Engineer: The surface this binder covers, on a bacterial GAF domain-containing protein, is mostly loops, bordered by parts of strands and helices.

The target is: MSSKAAKKKPRAPRVSKKLAKQPEKSVKGKAYATLVAELRSLLKGEYDFIANTANFSALVYNSLPDVNWAGFYFLKDEELVLGPFQGKPACVRIPFGSGVCGFAAKQCETVIVPNVHEFPGHIACDVASNSEIVIPLFDGERVLGVFDVDSPTLKRFDDQDAEGLNELVTVLVAHEEGLDQ

The starting minibinder is: QSLEYYEREFKEFVAAYNARLAEFAAANPDLSPLEANAAVQDEEMPDWYYFYRLMTKLRKLRAARGEDDDQ

Analyst: The binder has 71 residues, so every higher number here belongs to the target. Its first helix lies against the target loop around P120, while its second runs from P95 past F103 to D159. All structures and effects on binding here are computational predictions, with nothing measured.

Engineer: The binder's terminal Q71 just grazes target N115 and E118. Would Q71S hurt how it sticks?

Analyst: No, likely no real effect. S71 makes no lasting contact, and binder D68 loses its salt bridge to K155, suggesting the tail matters little. The starting design stays the running best.

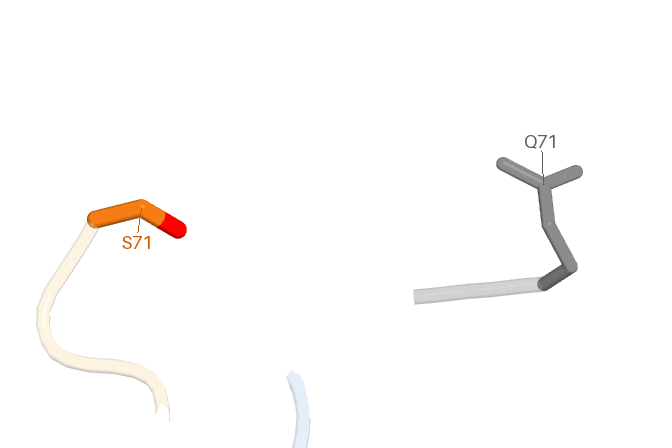
Q71S, with the old side chain gray and the new orange; target residues, blue in close-ups, are too distant to appear. In every panel, a dashed line is a polar contact in that particular model; the text counts only contacts that most of the models share.

Engineer: On helix 2, D47 has no stable partner and F51 rests against target F119 and P120. With D47T+F51L, would binding suffer?

Analyst: No, it should hold steady. The smaller L51 keeps only P120, and helix 1 loses some contact, while binder W48 gains G99. Neither edit is kept.

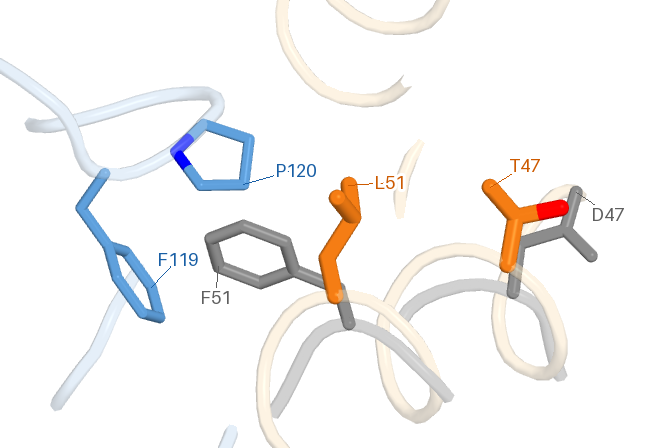
D47T+F51L beside target F119 and P120.

Engineer: Binder W48 sits against F103, F119 and P120. How do you rate W48M?

Analyst: Beneficial, most likely, and it becomes the running best. Methionine keeps those partners, though the D68 salt bridge goes. A flexible side chain may fit this hydrophobic patch more comfortably than a rigid indole.

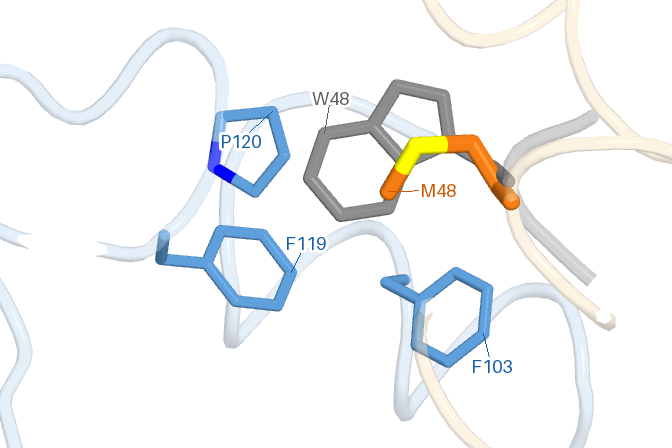
W48M among target F103, F119 and P120.

Engineer: Binder N18 hydrogen-bonds to the G121 backbone, N37 bonds to S98 and touches G121, Y49 brushes Q107, and K60 pairs with D159. Will the N18R+N37G+Y49F+K60N variant bind worse?

Analyst: Yes, far worse by prediction, so it is dropped. The binder cannot be placed reliably, leaving no contacts to read. Losing several polar anchors and putting glycine in a helix could both contribute.

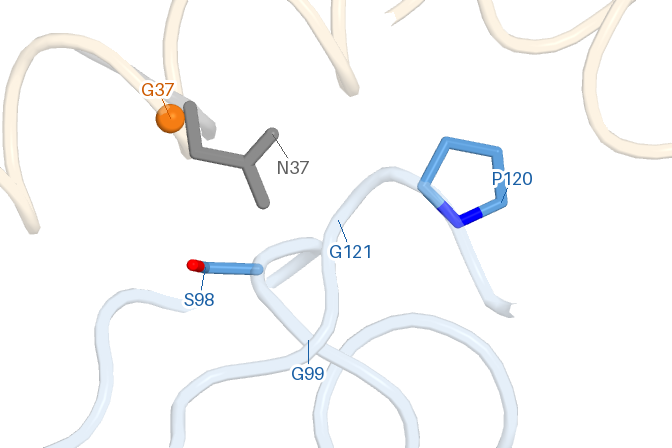
N37G, one of the combined edits, near target S98, G99, P120 and G121.

Engineer: Early in helix 2, P33 skims target I123, and A38 nestles against P95 and S98. Would P33I+A38H hurt?

Analyst: Yes, it's predicted to hurt, and is discarded. I33 has no lasting partner. H38 keeps P95 and bonds to the F96 backbone, but binder L34 loses its backbone hydrogen bond to S98. Histidine may crowd the loop, though removing proline could also matter.

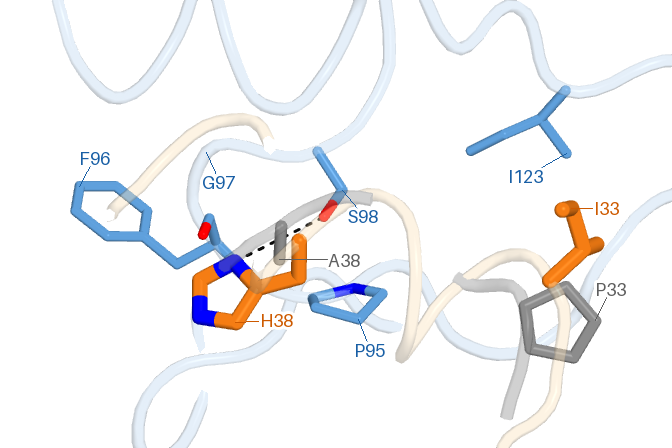
P33I+A38H with target P95, F96, S98 and I123.

Engineer: Y17, on helix 1, covers target P120 and G121. If Y17F were made, would binding suffer?

Analyst: No, it is expected to hold steady. Phenylalanine covers the same residues, so the hydroxyl seems dispensable. The running best retains tyrosine.

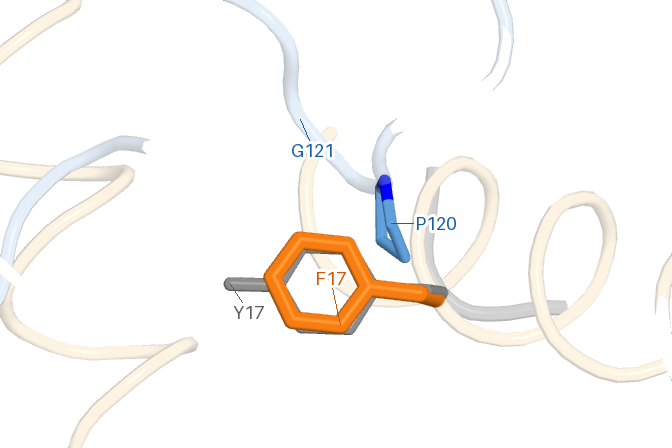
Y17F against target P120 and G121.

Engineer: Back to binder N37, with its bond to S98 and contact with G121. Rate N37H.

Analyst: Harmful, most likely, so asparagine stays. Histidine touches G121 but drops the S98 bond. The binder's N18 and L34 hydrogen bonds vanish too, as does V14's contact with P120. The bulkier ring may nudge both helices off their loops.

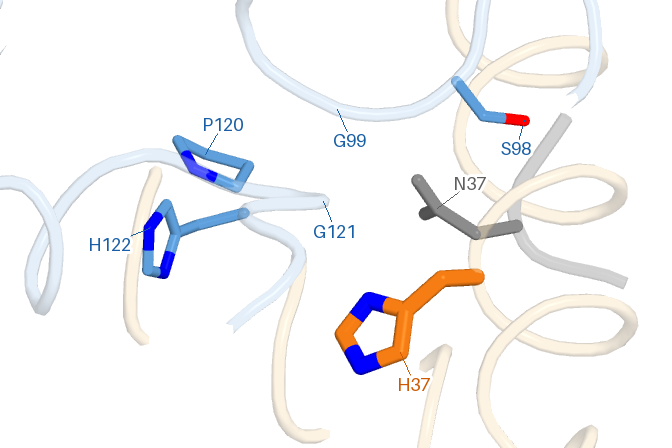
N37H amid target S98, G99, P120, G121 and H122.

Engineer: Binder E35 grazes P95. Y52 lies against F103 and V111, hydrogen-bonding to the T110 and I112 backbones. Is E35Q+Y52I going to bind worse?

Analyst: No, better in the prediction, and both edits join the running best. Q35 still only grazes P95. I52 gives up the hydrogen bonds, keeps F103 and V111, and adds F119. A snugger hydrophobic fit is plausible, but neither edit is tested alone.

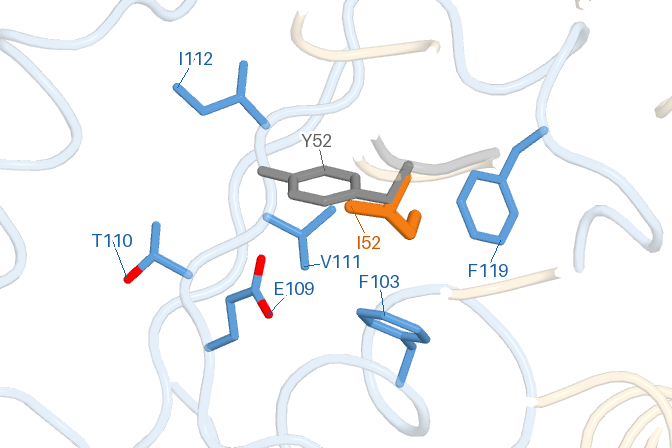
Y52I with target F103, T110, V111, I112 and F119.

Engineer: Further along helix 2, M55 meets target V113, P114 and F119. Would M55L weaken binding?

Analyst: Yes, that is the prediction, so methionine stays. Leucine retains V113 and P114 but loses F119, probably because its branched side chain has less reach.

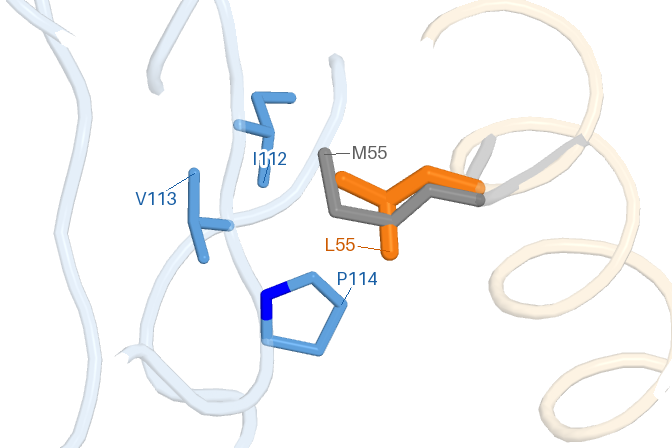
M55L near target I112, V113 and P114.

Engineer: Binder A38 tucks against P95 and S98. Would binding suffer with A38T?

Analyst: Yes, it is expected to suffer, and alanine remains. Threonine keeps both contacts and hydrogen-bonds to S98, while binder N37 loses its own bond there. As with histidine, extra bulk seems to gain one bond at a neighbour's expense.

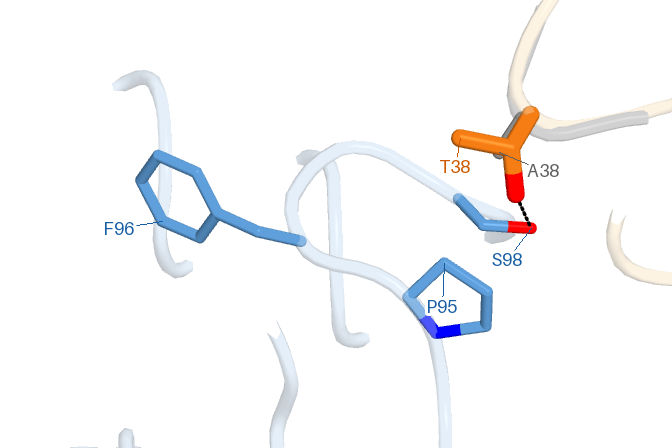
A38T beside target P95, F96 and S98.

Engineer: Binder L34 touches P95 and I123, and its backbone bonds to S98. M55 spans V113, P114 and F119. Rate L34I+M55L.

Analyst: Probably harmful, and neither is kept. I34 holds its side-chain contacts but loses the backbone bond, binder A38 leaves S98, and L55 again misses F119. Since M55L is unfavorable alone, the cost of L34I is unclear.

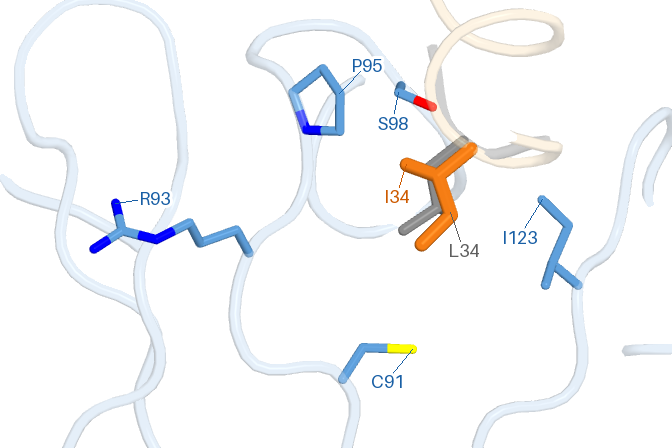
L34I with target C91, R93, P95, S98 and I123.

Engineer: On helix 1, V14 touches P120, and Y17 both P120 and G121. On helix 2, A38 meets P95 and S98, and M55 meets V113, P114 and F119. Will V14L+Y17M+A38I+M55V bind worse?

Analyst: Yes, it is computed to be far worse, with no trustworthy placement, and is dropped. Crowding at 38 and lost reach at 55 would fit earlier variants, but the blame cannot be apportioned.

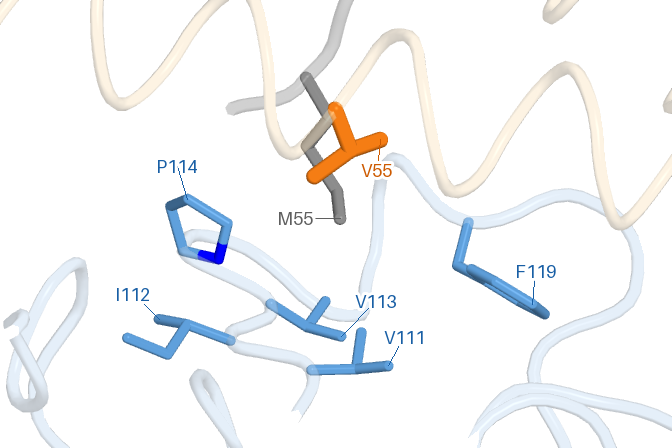
M55V, one of the combined edits, near target V113, P114 and F119.

Engineer: Binder L54 makes no consistent contact with the target. Would L54V hurt?

Analyst: No, likely no real effect. Valine also stays off the interface, which may explain the tolerance, although binder M45 picks up Q107. The running best is unchanged.

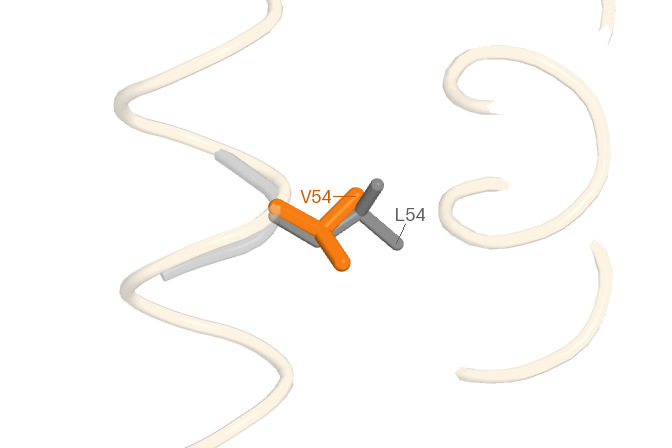
L54V, with no target residue near enough to show.

Engineer: If binder N37, bonded to S98 and touching G121, were trimmed by N37A, would binding suffer?

Analyst: Yes, predicted binding suffers, so N37 stays. Alanine touches I123 instead, and binder Y17, A38 and M55 lose G121, S98 and F119 respectively. Both larger and smaller replacements fare worse, suggesting that asparagine's hydrogen bond helps seat the binder.

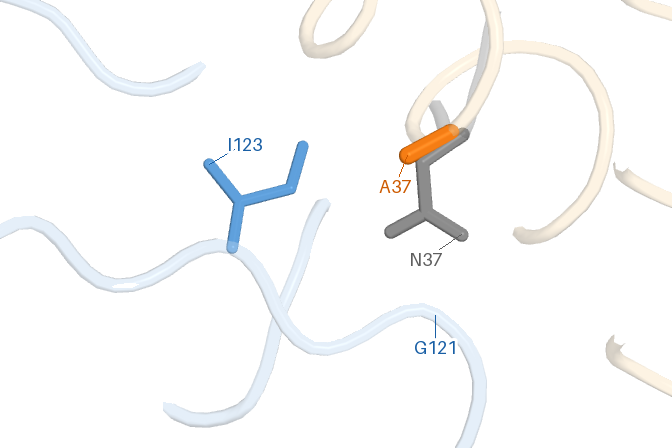
N37A near target G121 and I123.

Engineer: Binder L3 and D47 lack stable partners, F10 leans on E118, and Y49 lightly brushes F103, Q107 and E109. Rate L3I+F10V+D47S+Y49M.

Analyst: Beneficial, most likely, and all four enter the running best. M49 settles against F103 and Q107, V10 only skims E118, and I3 and S47 stay off the interface. Binder M45 loses K106, and R53 its salt bridge to E109. Better coverage of F103 may outweigh those losses, but no edit is isolated.

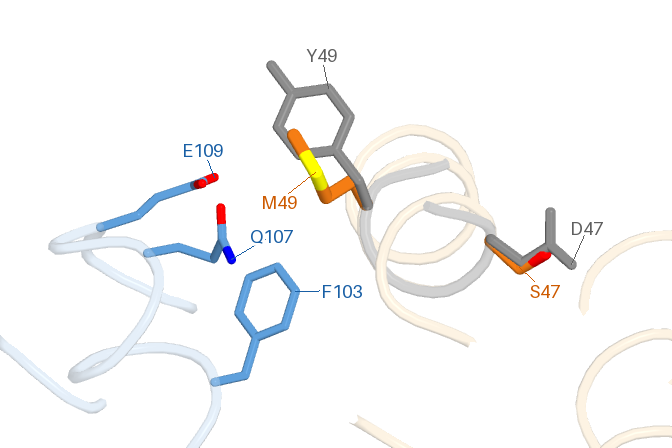
Y49M and D47S with target F103, Q107 and E109.

Engineer: Binder Q41 lies along S98 and G99, bonding to the G97 and G99 backbones. R59 rests on I112 and P114 and forms a salt bridge with D159. Is Q41S+R59Q going to bind worse?

Analyst: Yes, far worse as modelled, and it is rejected. S41 keeps only the G97 bond. Q59 retains P114 and bonds to the F157 backbone, but loses I112 and the salt bridge. Binder N37 gains a bond to G121 and M45 regains K106, apparently too little to offset the lost reach and charge. Either edit could dominate.

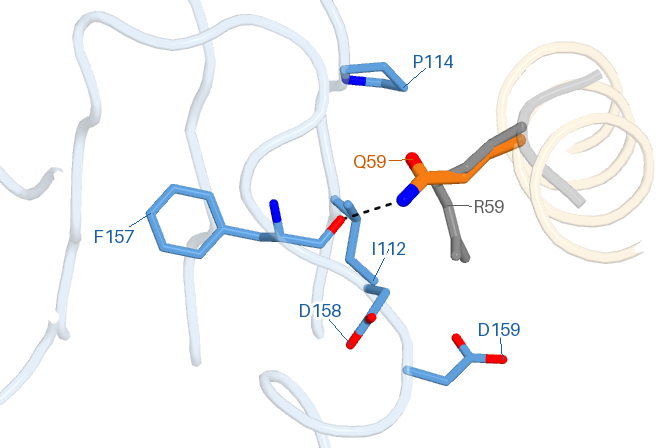
R59Q with target I112, P114, F157 and D159.

Engineer: Which design comes out best overall?

Analyst: The one carrying L3I+F10V+E35Q+D47S+W48M+Y49M+Y52I, predicted to bind far better than the start, with a confidently modelled interface.

Its sequence is: QSIEYYEREVKEFVAAYNARLAEFAAANPDLSPLQANAAVQDEEMPSMMYFIRLMTKLRKLRAARGEDDDQ

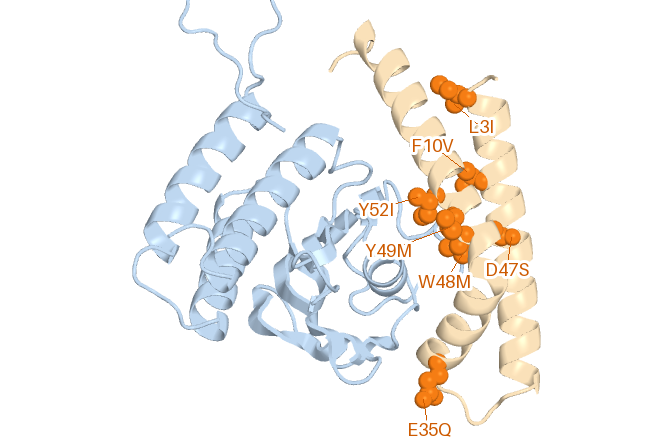
The final complex, with the target pale blue, the binder pale orange and changed side chains as orange spheres.

Engineer: So what does this target want from a binder?

Analyst: Over target F103 and F119, the predictions favor nonaromatic hydrophobic side chains at binder positions 48, 49 and 52. The evidence is cleanest for M48, since M49 and I52 arrive with other edits. Position 55 favors methionine's reach, while either tyrosine or phenylalanine at 17 covers P120.

At the target's S98 loop, they favor a small A38 and a hydrogen-bonding N37. The long amide of Q41 and the positive R59, paired with D159, also look worth keeping, though they are only tested together. Binder N18, D42 and K60 supply further polar contacts whose individual value is unknown.

The predictions argue against enlarging 38, replacing N37, shortening 55, or stripping several polar anchors at once. Against this surface, a new hydrogen bond appears to be a poor trade when it displaces one already holding the S98 loop.